Redesigning a nanobody against the HigA antidote protein

The target is a bacterial addiction module antidote protein of the HigA family.

Target sequence: MARNENRRPPVHPGEILKHDFLEELEVTPYRLAKDIHVPTNRITGIVNETRAITADTALRLGRYFGTSAEMWLNLQSDYELELVRRQHGSDIDKIAAFG

Starting nanobody, numbered sequentially along the chain: EVQLVESGGGLVQAGDSLRLSCTASGRTSSIYLMAWFRQAPGKEREFVSVILNGRIVLDYADSVRGRFSISADSAKNTVYLQMNSLKPEDTAVYYCAVAGKGRIRGFPREEPYEHWGQGTQVTVSS

In silico complex, binder last:
Amino acid sequence: MARNENRRPPVHPGEILKHDFLEELEVTPYRLAKDIHVPTNRITGIVNETRAITADTALRLGRYFGTSAEMWLNLQSDYELELVRRQHGSDIDKIAAFG
Amino acid sequence: EVQLVESGGGLVQAGDSLRLSCTASGRTSSIYLMAWFRQAPGKEREFVSVILNGRIVLDYADSVRGRFSISADSAKNTVYLQMNSLKPEDTAVYYCAVAGKGRIRGFPREEPYEHWGQGTQVTVSS
């Protein structure tokens, strides 16, 4: 199995949307936004990795691309956890477990 | 070339648990998706679960969600399927499959998967 490099930024779900969906299907962010009935800046924000995928967006992407909404939310959750671990992991590790 | 070997199948009773393994060898650096599929007698092969980069669980089929869990050990090039609360309807040959980058959109279908294992039989009696 392939492994992520330790020094790379965490994988934002926008990277998956951009490379594995939009580029592969030749769908522009504008066309996607139009077809799923959201403002274009929601899609460009996700693709540019400045905006999170919400439940609303995940449901629309799932319907449009034939995936589950859970796929998109799992990508988002993994990104958020990884980001926090890299930024604050040592501080978090100092927390004593309850009990 | 990638080779896949499944193991861990067997005969169990309804309610039991079983863990399947799939070990990849060969040119494993190209693997992006690892998935489990299953084929019950007289039915088409169906998607069960998929993991991205050995870390991110992307999805489960609705019929197994909450009962099955996919995981990986990247050091061993191995993916696992933990199957809990087994039912007779889970009786099937379970297959491991892998796909490279550029194939993620099609993950619930067989078409994107470039290499498949031989399968391992799971039989759940009532």

All structures and binding outcomes here come from computation, and none has been measured.

What happens with the swap I104→L in the binder's CDR3? The variant is a better predicted binder and is carried forward. Leucine rests against target D20 and F21 as isoleucine did, while binder L58 gains a backbone hydrogen bond to target N74. Moving the side chain's branch point may let the surfaces settle together more comfortably.

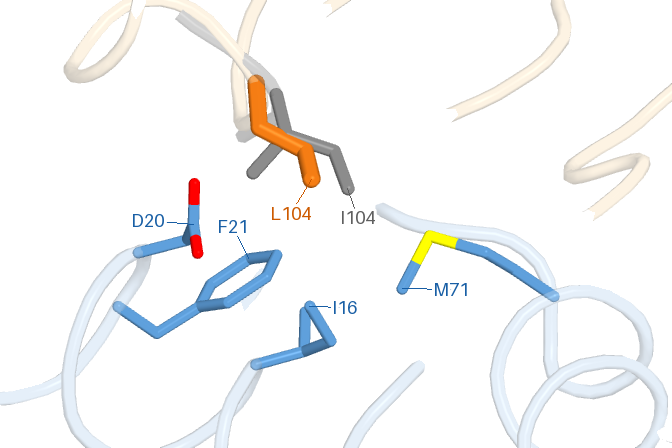
I104→L beside target I16, D20, F21 and M71, with the old side chain gray, the new one orange and target residues blue. In every panel, a dashed line is a polar contact in that particular model; the description keeps to bonds found in a majority of the models.

How does Y32→A in CDR1 compare with the best design so far? It is computed to be strongly unfavorable. The tyrosine lay against target D20 and hydrogen-bonded to it. Alanine lacks both ring and hydroxyl, and the binder can no longer be placed reliably, which suggests that this tyrosine is an anchor.

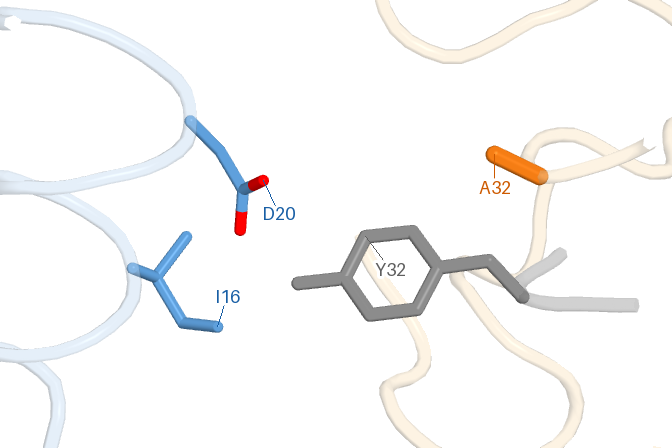
Y32→A with target I16 and D20.

What does L58→F do in CDR2? It gives a poorer predicted binder. Phenylalanine keeps leucine's contacts with target M71 and L75 and also reaches I16 and F21, but the backbone hydrogen bond to target N74 disappears. Binder D59 gains contact with target M71 as binder F107 loses it, and binder R55 and I56 give up their interactions with target D78. The ring seems to extend its reach at its neighbors' expense.

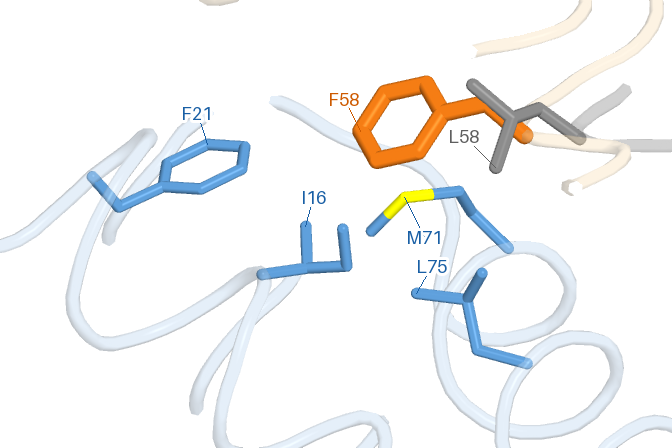
L58→F among target I16, F21, M71 and L75.

What follows from adding a charge to CDR3 with G102→E? The swap is computed to be unfavorable. Glycine only grazed target E24, while glutamate finds no lasting partner and the binder sits differently. Repulsion from this acidic part of the target may contribute, as may the loss of glycine's flexibility.

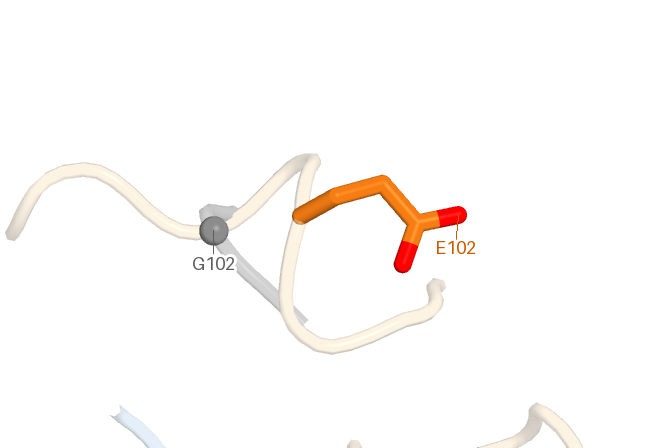
G102→E with the old binder laid onto the new pose and no target residue close enough to draw.

How does the CDR3 swap F107→I fare? This variant is a poorer predicted binder. Phenylalanine pressed against target M71, whereas isoleucine holds no steady contact and the binding arrangement changes. Aromatic rings pair well with methionine, and a shorter, branched side chain probably cannot stand in.

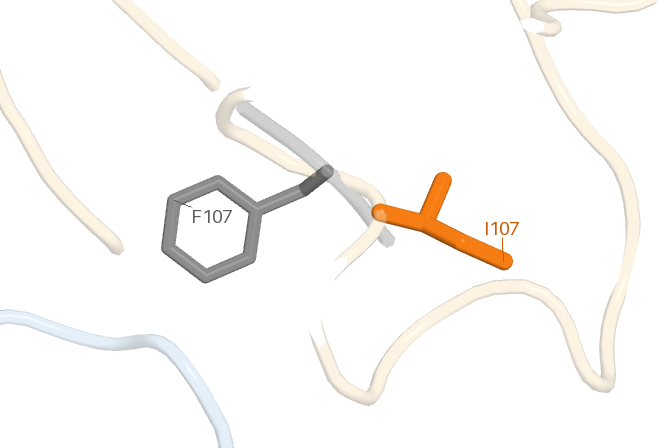
F107→I with the old binder overlaid on the new pose and no target residue within drawing range.

What about an uncharged ring in CDR3, G102→Y? The result is a poorer predicted binder. Tyrosine merely brushes target D20 and E24, and binder L52 loses its packing against target I16. Since acidic and neutral replacements both fall short, glycine's small size or backbone freedom is likely what matters.

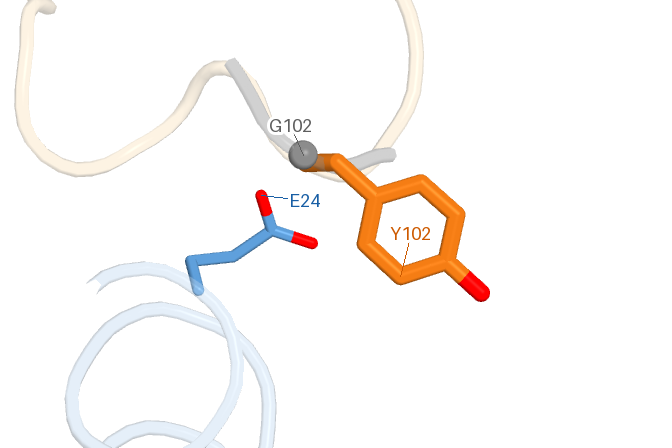
G102→Y near target E24.

What is the effect of I56→M in CDR2? It is computed to be unfavorable. Isoleucine fitted against target V11, L75 and D78, and methionine trades D78 for I16 as the binder shifts. The salt bridge from binder R55 to target D78 is lost, along with the backbone hydrogen bond from binder L58 to target N74.

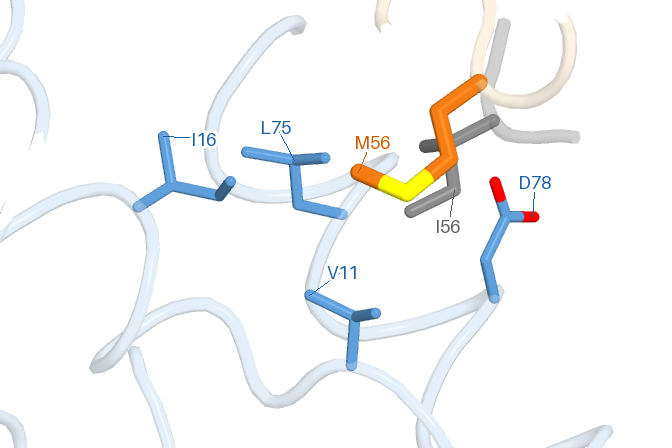
I56→M with target V11, I16, L75 and D78.

And a bulkier residue at that position, I56→W? This too is a poorer predicted binder. Tryptophan meets target I16 and L75 in a different pose, leaving V11 and D78 behind. Hydrophobicity alone appears insufficient here, with isoleucine's compact shape perhaps keeping the loop aligned.

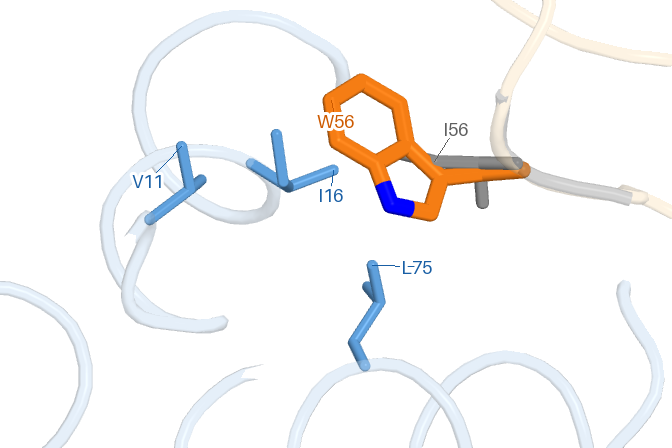
I56→W with target V11, I16 and L75, the old binder laid onto the new pose.

What does exchanging basic residues in CDR2, R55→K, change? Predicted binding is about the same, and arginine stays. Its salt bridge to target D78 gives way to a lysine bridge to target E82 and contact with target E5, while binder I56 loses target V11. The new charge pair plausibly compensates for the old.

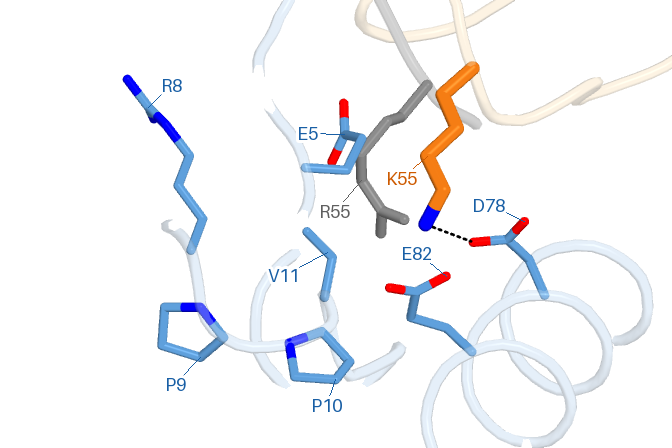
R55→K amid target residues including E5, V11, D78 and E82.

How does Y32→F + D59→P + L104→M, a swap in each CDR, turn out? It is a far poorer predicted binder, with no dependable placement on the target. The swaps remove the groups that hydrogen-bonded to target D20 and S68, and replace the leucine lying against target D20 and F21. Proline may also strain the backbone, but no single swap can be blamed.

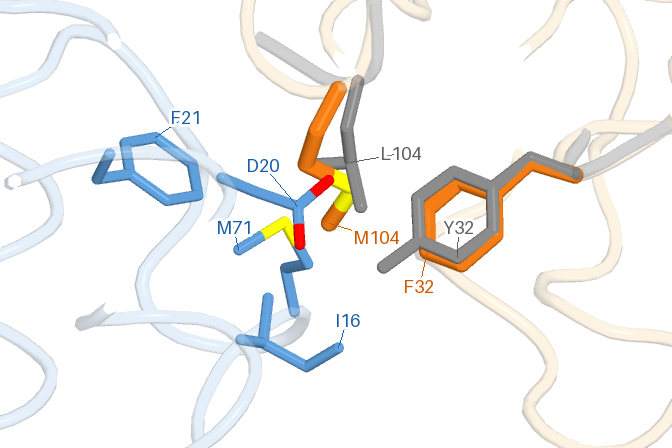
L104→M and Y32→F with target I16, D20, F21 and M71, the variant laid onto the earlier design's pose.

What comes of R55→G + I56→V + E111→K, spanning CDR2 and CDR3? The combination is computed to be unfavorable, and its pose is uncertain. Glycine cannot form arginine's salt bridge to target D78, and valine offers less surface where isoleucine met target V11, L75 and D78. Binder E111 had no stable contact, though its charge reversal could still matter. These effects cannot be separated.

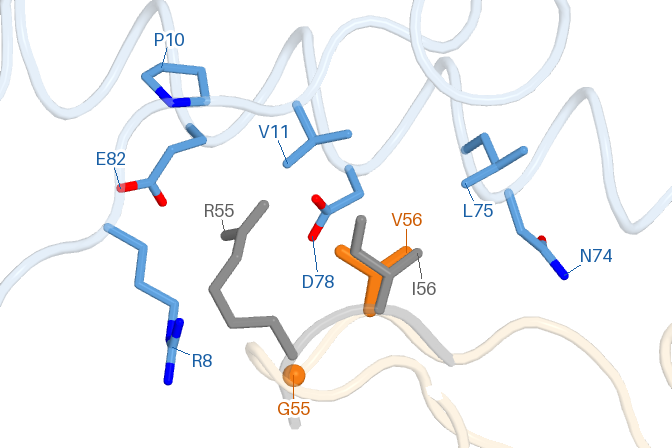
I56→V and R55→G near target V11, L75 and D78, the variant overlaid on the earlier design's pose.

What happens with N53→A in CDR2? The variant is a poorer predicted binder. Asparagine made only glancing contact with target R8, and alanine makes none that persists. So small a change in contacts does not readily explain the result.

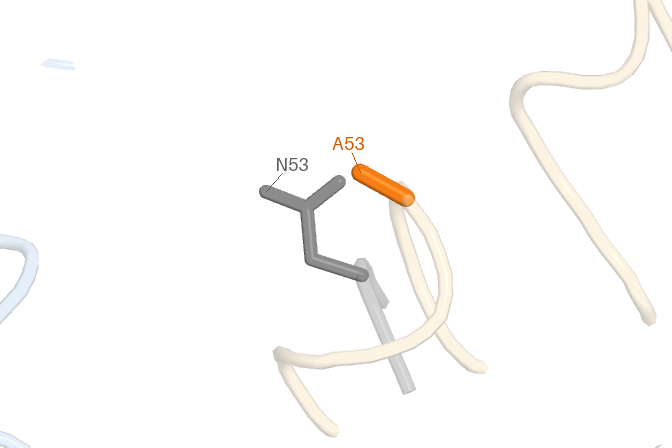
N53→A, with no target residue near enough to be drawn.

Where does R105→W in CDR3 lead? It is computed to be favorable, and the variant becomes the best design so far. Arginine already lay along target F21 and L25, and tryptophan keeps these while adding E24. Binder framework residue R65 now meets target E70, and binder F107 reaches target T67. A broad ring probably suits the hydrophobic patch better than a charged side chain does.

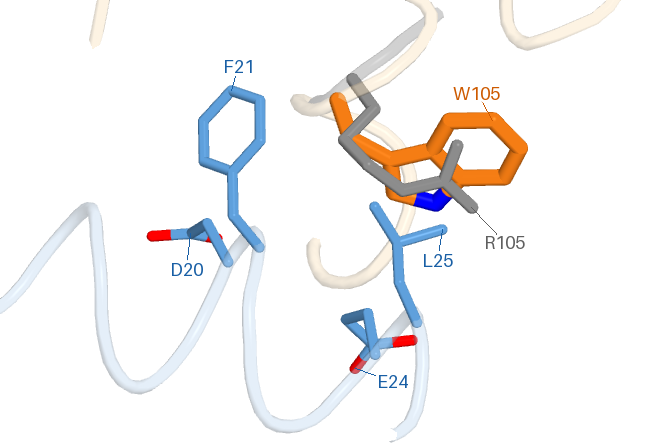
R105→W with target D20, F21, E24 and L25.

What is the outcome of N53→Y + V57→L + F107→Y, across CDR2 and CDR3? Together they make a better predicted binder, and all are carried forward. Binder N53 by now only skimmed target M1, whereas tyrosine settles against target R8 and V11. Binder position 57 stays in light contact with target N74. Binder Y107 retains the ring's contacts with target T67 and M71 and adds a hydrogen bond to the backbone of target S68. Either tyrosine could contribute, but none of these swaps is tested alone.

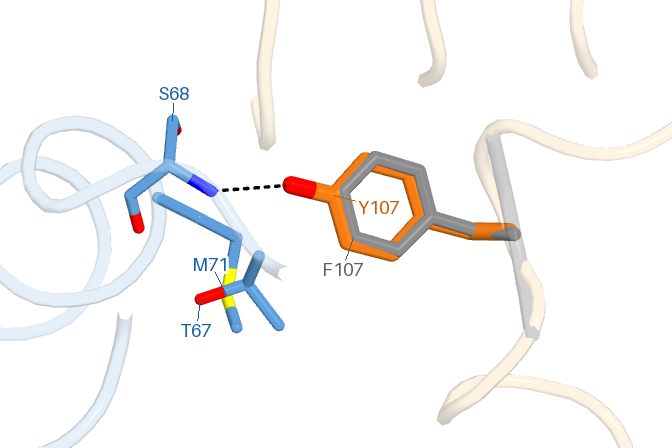
F107→Y with target T67, S68 and M71.

How does this design respond to L52→Q in CDR2? The swap is computed to be unfavorable. Leucine lightly touched target I16 and L75, and glutamine brushes target I16 and D20. The binder shifts, bringing its I56 against target L75 and its L57 against target M71 and L75. However, binder Y53 leaves target R8 and V11, and binder R55 loses its bridge to target D78.

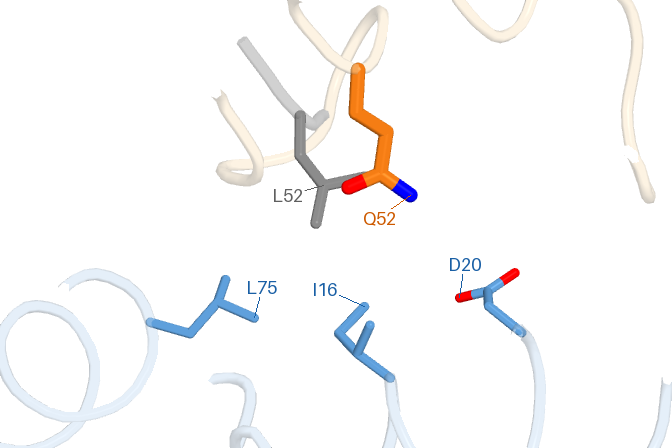
L52→Q near target I16, D20 and L75.

What about R55→Y in CDR2? A poorer predicted binder results. The salt bridge to target D78 is replaced by faint contact with target R3. Given that lysine was tolerated earlier, positive charge seems to be the useful property here.

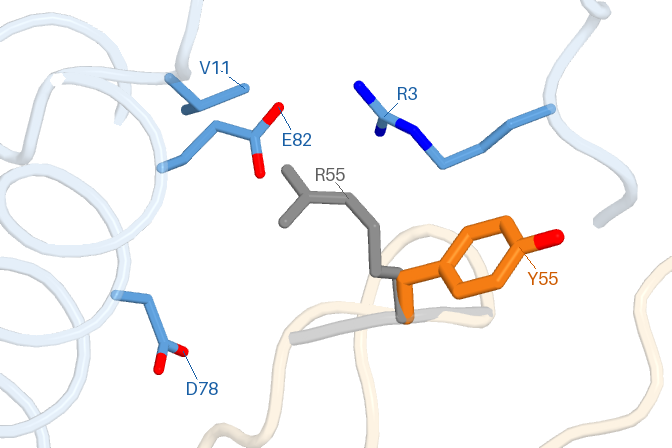
R55→Y with target R3, V11, D78 and E82.

What does D59→L do in CDR2? It is computed to be strongly unfavorable. Leucine preserves aspartate's contact with target M71 but cannot make its hydrogen bond to target S68. As the pose shifts, binder L57 gains target L75, but binder Y53 loses target R8 and V11, and binder R55's bridge to target D78 breaks. The hydrogen bond may hold the whole loop in register.

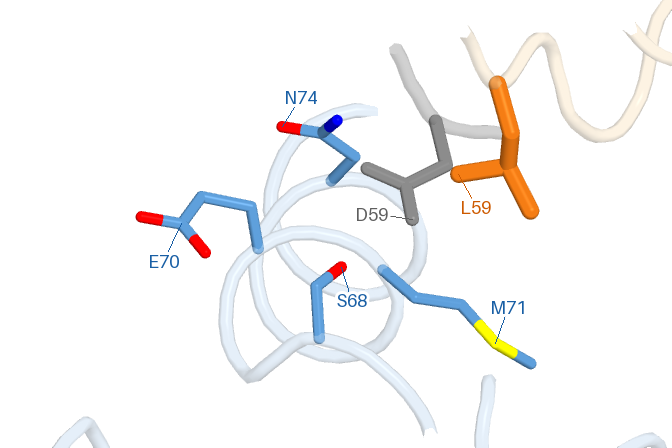
D59→L with target S68, E70, M71 and N74.

How does a positive charge in CDR2, L52→K, fare? It makes a poorer predicted binder. Lysine loses leucine's light contacts with target I16 and L75. The binder slides so that its L57 meets target M71 and L75, again costing binder Y53 its packing and R55 its salt bridge. Taken with the glutamine result, this suggests that a nonpolar residue here helps position the loop.

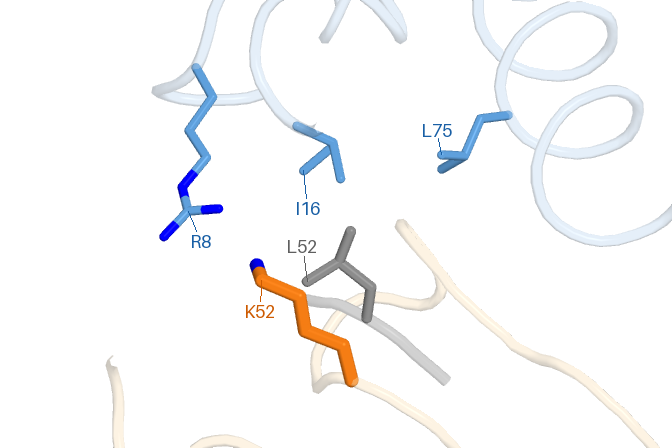
L52→K near target R8, I16 and L75.

What happens with I56→R, next to the acidic target residue D78? The swap is computed to be unfavorable. Isoleucine sat against target V11 and D78, while arginine only grazes target L75 and D78. In the shifted pose, binder R55 bridges to target E15 instead of D78, binder L57 gains target M71 and L75, and binder Y53 loses target R8 and V11. Shape again appears to matter most at this position.

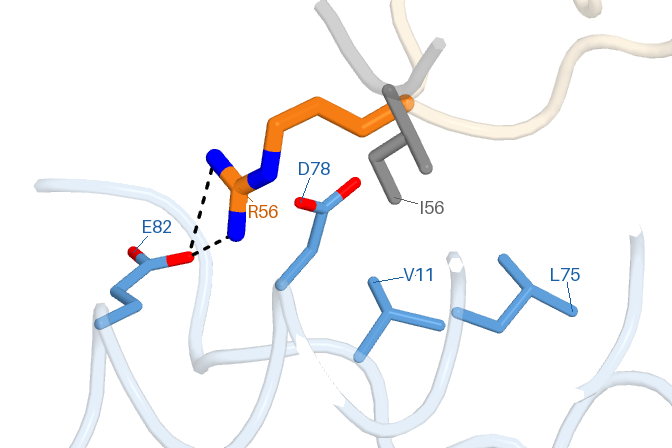
I56→R with target V11, L75, D78 and E82.

The best design overall carries N53→Y + V57→L + I104→L + R105→W + F107→Y. It is a far better predicted binder than the starting nanobody, and its interface is modelled with confidence.

Final sequence: EVQLVESGGGLVQAGDSLRLSCTASGRTSSIYLMAWFRQAPGKEREFVSVILYGRILLDYADSVRGRFSISADSAKNTVYLQMNSLKPEDTAVYYCAVAGKGRLWGYPREEPYEHWGQGTQVTVSS

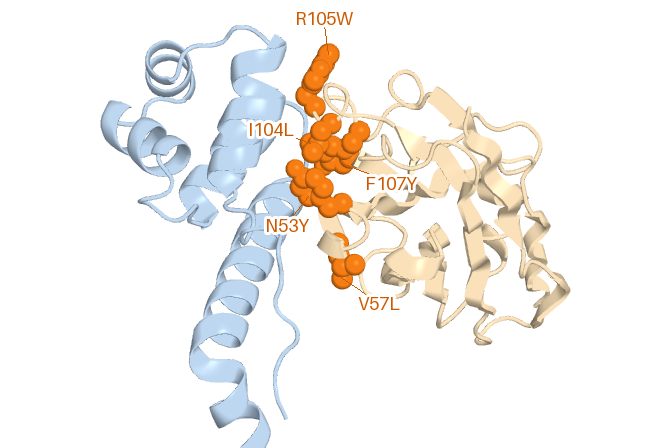
The final complex, with the target pale blue, the binder pale orange and side chains that differ from the start as orange spheres.

Against this target, the predictions favor polar anchors set among well-fitted hydrophobic side chains. The anchors are binder Y32 hydrogen-bonding to target D20, binder D59 hydrogen-bonding to target S68, and arginine or lysine at binder position 55 pairing with target D78 or E82.

In CDR3, they favor leucine at 104 against target I16, D20 and F21, tryptophan at 105 over target F21, E24 and L25, and an aromatic ring at 107 against target T67 and M71. In CDR2, they favor medium-sized aliphatic residues: L52 at the margin, I56 against target V11 and D78, and L58 against target M71 and L75. The binder's tyrosines at 53 and 107 and leucine at 57 are supported only as a set.

The predictions argue against removing the anchors, replacing binder G102 with a large residue, trimming position 53 to alanine, making 52 polar, or putting longer or bulkier side chains at 56 and 58. New contacts do not appear to pay when they pull CDR2 away from the target's R8, V11 and D78 patch and shift the pose.